User: The target is a bacterial phosphomevalonate dehydratase large subunit-like domain-containing protein, possibly just one domain of it.

Target: MIRRSDMVILGSPHFSLAEFERLAPLVAGRRAHPRVKFLITSSRLMKEAAHEAGVLAPIVDFGARITLDTCILASPMLPAEIKTLMTNSAKYAYYAPSLLGSRVTFGSLADCVRSAIEGRVVRDDSIWQPTV

Starting nanobody, numbered sequentially rather than by an antibody scheme: QVQLQESGGGLVQAGGSLRLSCAASERIDYFQSMGWFRQAPGREREFLAQIDLFFDITYYAESVKDRTTISRDNAKNTVYLEMNNLNADDTGIYFCAASEKLGPLEEADFGYWGQGTQVTVSS

Co-folded model of the target and the binder:
Amino acid sequence: MIRRSDMVILGSPHFSLAEFERLAPLVAGRRAHPRVKFLITSSRLMKEAAHEAGVLAPIVDFGARITLDTCILASPMLPAEIKTLMTNSAKYAYYAPSLLGSRVTFGSLADCVRSAIEGRVVRDDSIWQPTV
Amino acid sequence: QVQLQESGGGLVQAGGSLRLSCAASERIDYFQSMGWFRQAPGREREFLAQIDLFFDITYYAESVKDRTTISRDNAKNTVYLEMNNLNADDTGIYFCAASEKLGPLEEADFGYWGQGTQVTVSS
């Protein structure tokens, strides 16, 4: 039995071309930890634009999956084994604990990528806990 | 612009097996799911099987689940349908389809379709 217990979900609610372009260099030549499911929600138009721009391949090679027109938080479609979520989306961070029963961490795009690579939550707390 | 091409159809003896292939012109890991449908003469197209390519979850129509397997080979950009113990009711056109949507899907959720391959089961 192979089980995934950790997930990264990106999109707000739809990942833009600019966001795909920012993500691609962060993940290029790298792989998500085998334990981590890395899911990106987007629109058809934005996914097609990312494909045309040549940035989709490194993201898919990383292990990410782009899904369209998703109501993932409103539907029990995730495997029950997924207990922890990390996201840079305020919508997912707000709704996921009550709808999915998951522990949710809100972080930057870079934090989400590092966490996916390492297979554990890694966050630069200076962004979220400013000294001033 | 994505093209799906079914192969492996033809004439099969009753009691025999079929193994269909669906080759995609694009990497199948760009999709969320792929599936198989069939249409018998004079009938509506019916769902047979779906595989979620990310979560490795499979769904089967109840009527065929005991003798049907859907599988994939990412390196070949191909999804397969195997069905055993064929009978005359299995005659029809078999279609491969793909979707970028999550979850168990209805036919309308599949946005990409192959042209179909004929399977004929002889008595």

Model: All structures and binding outcomes here are computed, not measured, with each variant judged by how a structure prediction model scores its interface.

User: What happens with Leu53 to Gln and Phe54 to Glu in the binder's CDR2?

Model: The pair is predicted to be tolerated, without gain, so the starting design remains the current lead. Gln53 rests more fully against target Arg65. Glu54 keeps the ring's contacts with target Lys37, Leu39 and Arg65, and hydrogen-bonds to the Phe38 backbone. CDR1 loses hydrogen bonds to Arg65, perhaps offsetting any benefit.

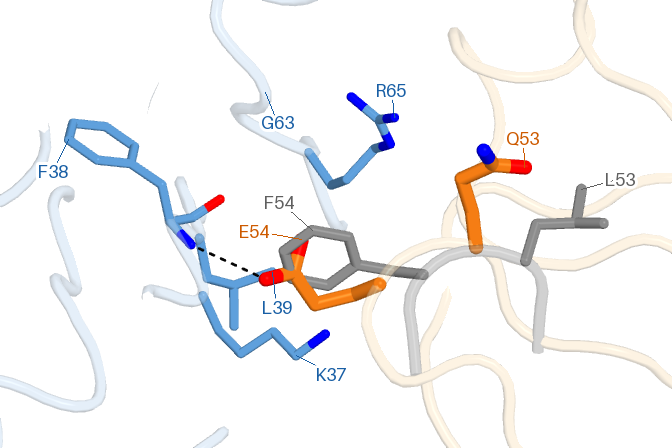
Leu53 to Gln and Phe54 to Glu near target Lys37, Phe38 and Arg65, with old side chains gray, new ones orange and target residues blue. Here and below, any dashes link polar atoms that lie close in one sampled model; the discussion ignores those that don't recur across predictions.

User: And Glu100 to Gln, in CDR3?

Model: This variant is predicted to bind worse. Glu100 forms salt bridges with target Arg44 and Lys47. The neutral amide keeps the backbone bonds but offers that basic pair only a hydrogen bond to Arg44, suggesting the charge matters.

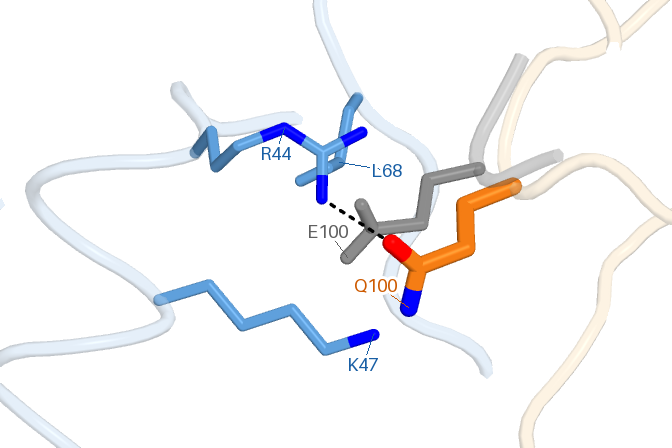
Glu100 to Gln beside target Arg44, Lys47 and Leu68.

User: What about Asp29 to Glu, in CDR1?

Model: Predicted binding is about the same, and the current lead stays. The longer acid still touches target Val60 and trades a backbone hydrogen bond to Arg65 for packing against it, apparently an even exchange.

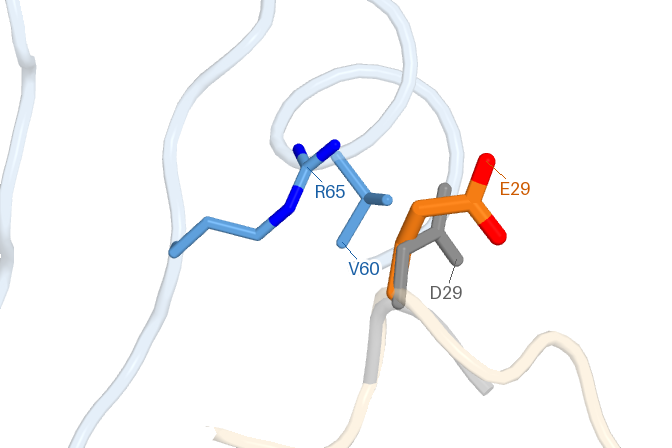
Asp29 to Glu beside target Val60 and Arg65.

User: Tyr30 to Arg in CDR1, with Gly103 to Pro in CDR3?

Model: By the model, this variant is far less likely to bind. Tyr30 lies against target His51, Leu56 and Val60, a largely nonpolar helical patch, while Gly103 only grazes Met77. The variant cannot be placed reliably, so its contacts offer no explanation.

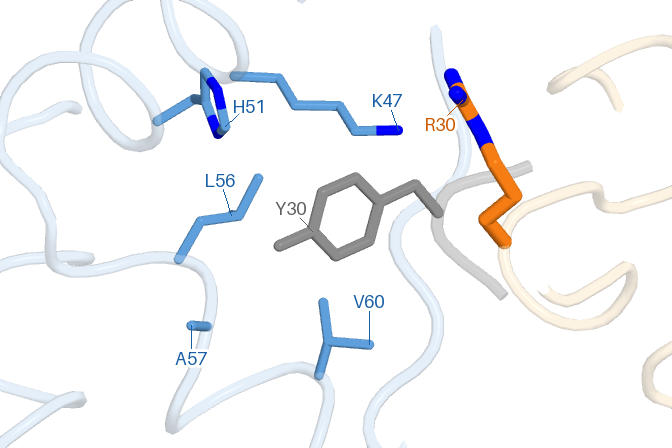
Tyr30 to Arg with target His51, Leu56 and Val60.

User: Ile57 to Arg in CDR2, with Gly111 to Ala in CDR3?

Model: This variant is predicted to bind better and becomes the current lead. Where Ile57 only brushes target Pro79, the longer arginine settles against it and hydrogen-bonds to the Met77 backbone. Ala111 just reaches target Arg44. The contacts point toward Arg57, but neither change is tested alone.

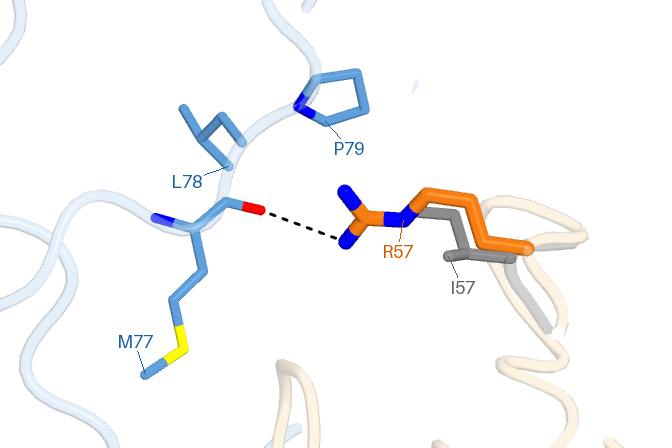
Ile57 to Arg beside target Met77, Leu78 and Pro79.

User: How do Asp109 to Leu and Phe110 to Tyr fare in CDR3?

Model: They are predicted to be advantageous and join the current lead. Neither position touches the target steadily, before or after. Binder Lys101 gains contact with target Leu68 while binder Arg57 leaves target Pro79, so the contacts do not clearly explain the gain.

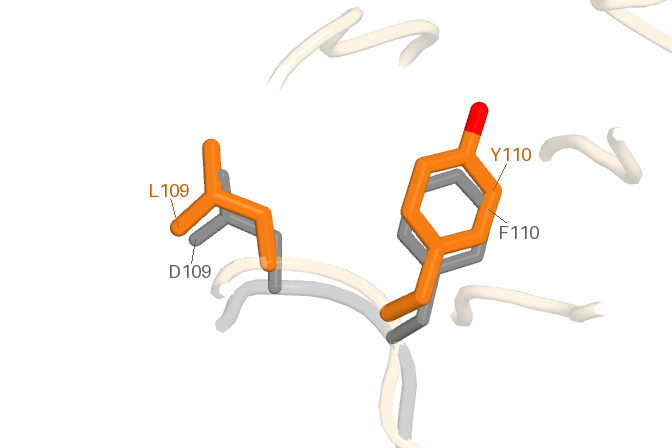
Asp109 to Leu and Phe110 to Tyr, with no target residue near enough to draw.

User: Asp29 to Tyr together with Tyr30 to Leu?

Model: The result is far inferior by the score. Tyr29 retains contact with target Val60 and Arg65. Leu30 keeps its backbone bond to target Lys47 but loses His51, Leu56 and Val60, so hydrophobicity alone may not be enough for that patch.

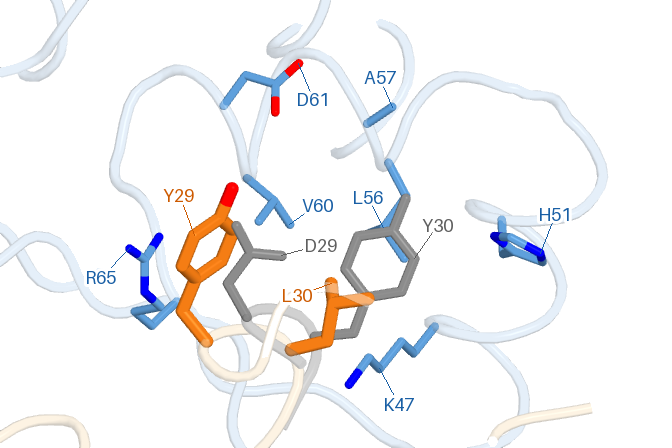
Asp29 to Tyr and Tyr30 to Leu near target His51, Val60 and Arg65.

User: What does Lys101 to Leu do in CDR3?

Model: It is predicted to be damaging. Lysine lies against Leu68 and Asp69 in a target loop, whereas leucine keeps only Leu68. A long, positive side chain plausibly suits the acidic neighbor better.

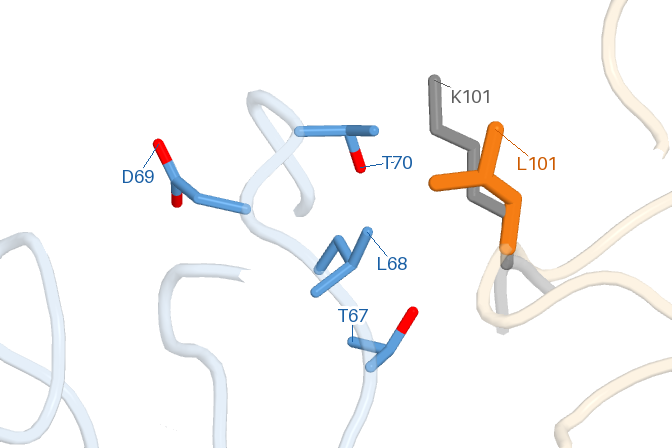
Lys101 to Leu beside target Leu68 and Asp69.

User: Tyr30 to Lys, plus Leu102 to Tyr in CDR3?

Model: This variant is predicted to bind much worse. Lys30 abandons the helical patch and only skims target Arg65. Tyr102 keeps target Met77 and adds Pro76, but loses leucine's contacts with Asp69 and Ile72. Either change could contribute.

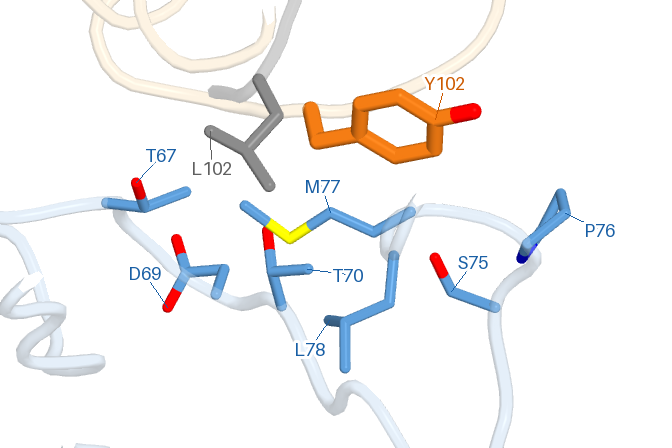
Leu102 to Tyr near target Asp69, Pro76 and Met77.

User: And Phe55 to Val, in CDR2?

Model: Binding is less likely, by the model. The ring spans target Met7, Lys37, Leu78 and Pro79, while valine reaches only Pro79 and is probably too small. The binder's adjacent Phe54 also loses contacts.

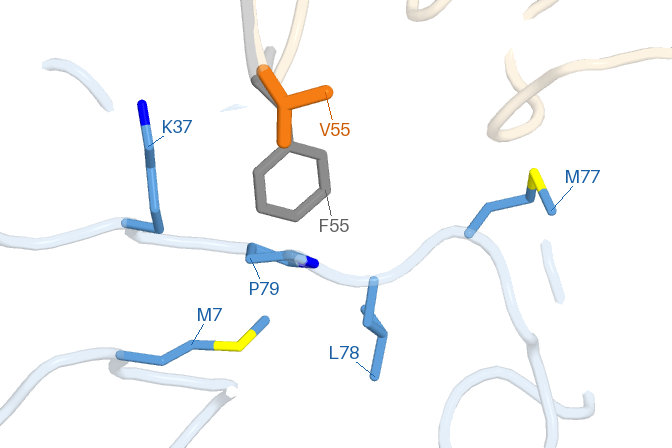
Phe55 to Val among target Met7, Lys37, Leu78 and Pro79.

User: Glu26 to Thr with Tyr30 to Ser, both in CDR1?

Model: Together they are predicted to be very damaging. Thr26 loses the hydrogen bond to target His51, and the small Ser30 gives up Lys47, His51, Leu56 and Val60. Shortening both side chains seems to release this end of CDR1.

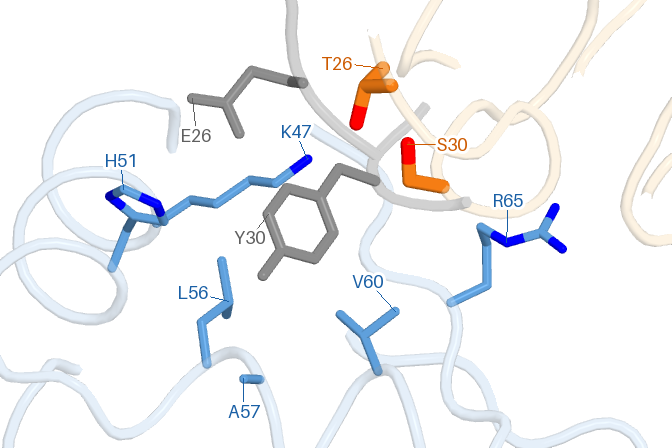
Glu26 to Thr and Tyr30 to Ser near target Lys47, His51 and Val60.

User: What about Asp29 to Arg with Phe55 to Tyr?

Model: By the score, this is far inferior to the current lead. Arg29 gains a salt bridge to target Asp61 but leaves Val60 and brings positive charge near Arg65. Tyr55 shifts from target Met7 and Lys37 toward Met77 and Ile82. Repulsion, the shifted ring or both may be responsible.

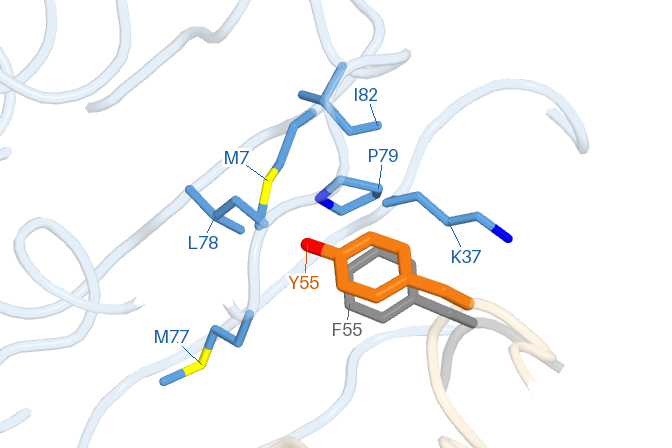
Phe55 to Tyr among target Met7, Lys37, Met77 and Ile82.

User: Asp29 to Gly on its own?

Model: It is predicted to bind much worse. Aspartate sits against target Val60 and Arg65, which glycine hardly reaches. Since glutamate is tolerated here, the likely cost is lost side-chain contact, perhaps with a floppier loop.

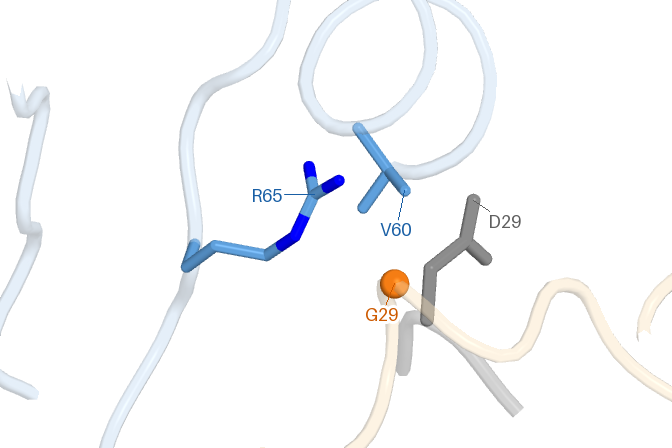
Asp29 to Gly beside target Val60 and Arg65.

User: Arg27 to His in CDR1, combined with Lys101 to Leu?

Model: The model makes this variant far less likely to bind. His27 loses arginine's salt bridge with target Asp61 and its contact with Val60, and Leu101 again loses target Asp69. The drop exceeds that for Lys101 to Leu alone, implicating the loss of Arg27.

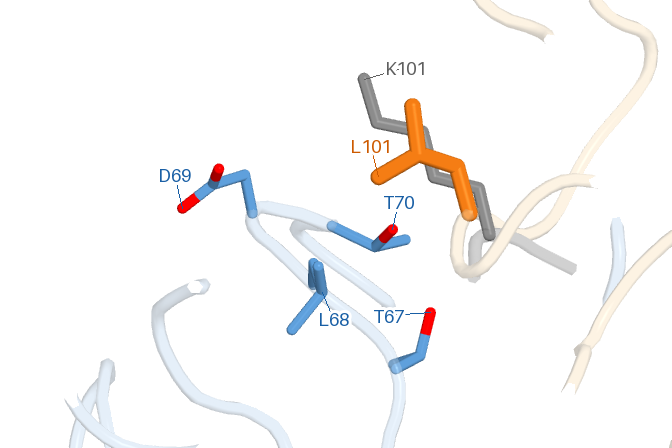
Lys101 to Leu near target Thr67, Leu68, Asp69 and Thr70.

User: Phe54 to Trp with Ala111 to Lys?

Model: The pair is inferior by the score. The bulkier Trp54 loses target Phe38 and the backbone hydrogen bond to Lys37. Lys111 presses against target Arg44, which alanine only grazes, possibly an unfavorable meeting of like charges. Their effects cannot be separated.

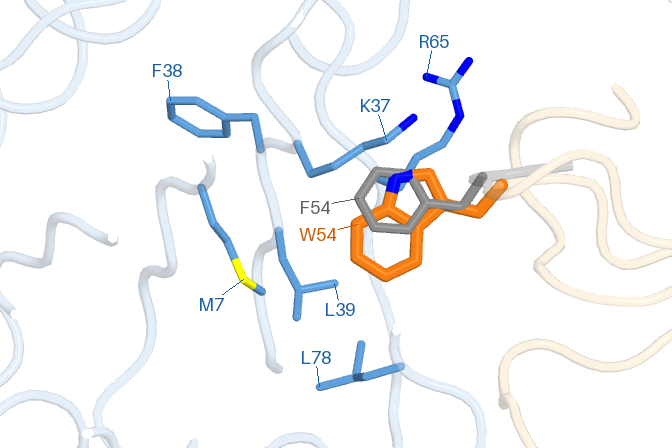
Phe54 to Trp among target Lys37, Phe38, Leu39 and Arg65.

User: What does Gln32 to Leu do in CDR1?

Model: It is predicted to bind better and enters the current lead. Glutamine hydrogen-bonds to the backbone of target Ile66 and touches Thr67. Leucine gives up that bond but lies against both Arg65 and Thr67, suggesting this strand rewards nonpolar contact with its side-chain carbons.

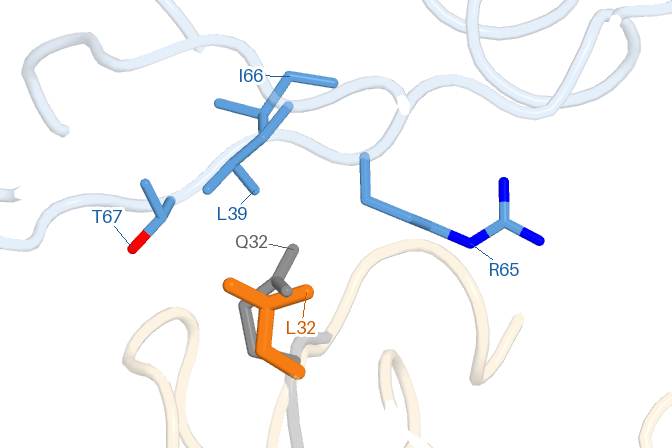
Gln32 to Leu beside target Arg65, Ile66 and Thr67.

User: Tyr30 to Phe, with Tyr112 to Trp in CDR3?

Model: These changes are predicted to be highly damaging. Phe30 keeps target Lys47 and Val60 but loses His51 and Leu56, while Trp112 loses tyrosine's hydrogen bond to target Arg44. Both remove a hydroxyl, and either loss may matter.

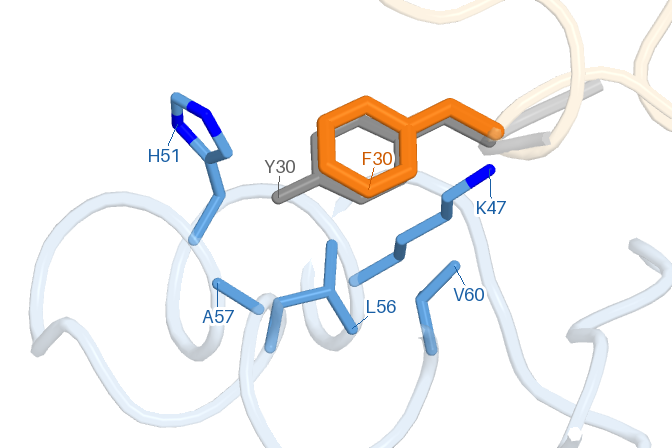
Tyr30 to Phe near target Lys47, His51, Leu56 and Val60.

User: Phe54 to Leu with Leu102 to Thr?

Model: This variant is predicted to bind worse. Leu54 holds target Leu39 and Arg65 but loses Met7, Lys37 and Phe38. Thr102 keeps its backbone bond to target Asp69 but loses Met77. Reduced nonpolar coverage at either site could explain it.

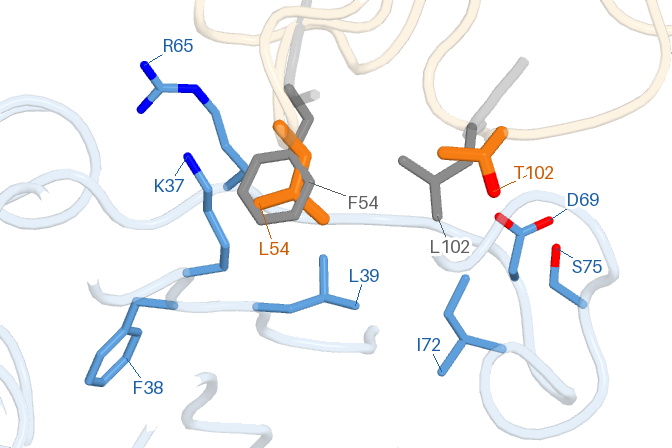
Phe54 to Leu and Leu102 to Thr near target Lys37, Leu39, Arg65 and Asp69.

User: Which design is best overall, and what does this target want?

Model: The current lead, predicted to bind far better than the start and with a confidently modelled interface, carries Gln32 to Leu, Ile57 to Arg, Asp109 to Leu, Phe110 to Tyr and Gly111 to Ala.

Its sequence: QVQLQESGGGLVQAGGSLRLSCAASERIDYFLSMGWFRQAPGREREFLAQIDLFFDRTYYAESVKDRTTISRDNAKNTVYLEMNNLNADDTGIYFCAASEKLGPLEEALYAYWGQGTQVTVSS

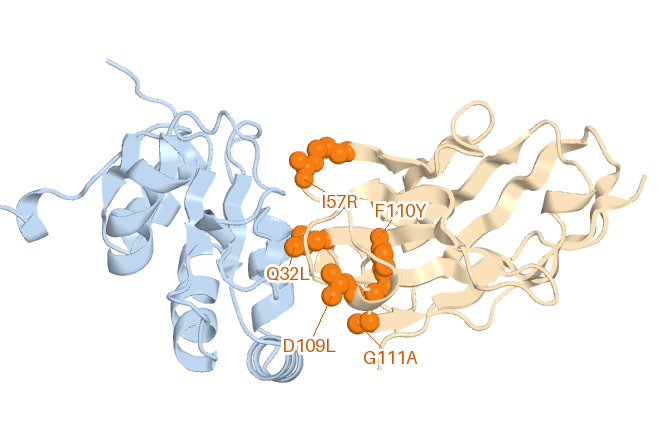
The final complex, with the target pale blue, the binder pale orange and side chains that differ from the start as orange spheres.

The predictions favor complementary charges: binder Glu100 against target Arg44 and Lys47, Arg27 against target Asp61, Lys101 beside target Asp69, and an acid at position 29 near target Arg65. They also favor Leu32 on the target strand and a broad ring at 55 reaching target Leu78 and Pro79. Tyr30 appears to anchor the helical patch, since every variant replacing it scores far worse, although each carries a second change. Arg57 with Ala111, and Leu109 with Tyr110, are supported only as pairs.

The predictions argue against neutralizing binder positions 100 or 101, shrinking 29 or 55, or replacing Arg27 with histidine. Phe54, Leu102 and Tyr112 look worth keeping on weaker evidence, and position 54 tolerates glutamate alongside Gln53.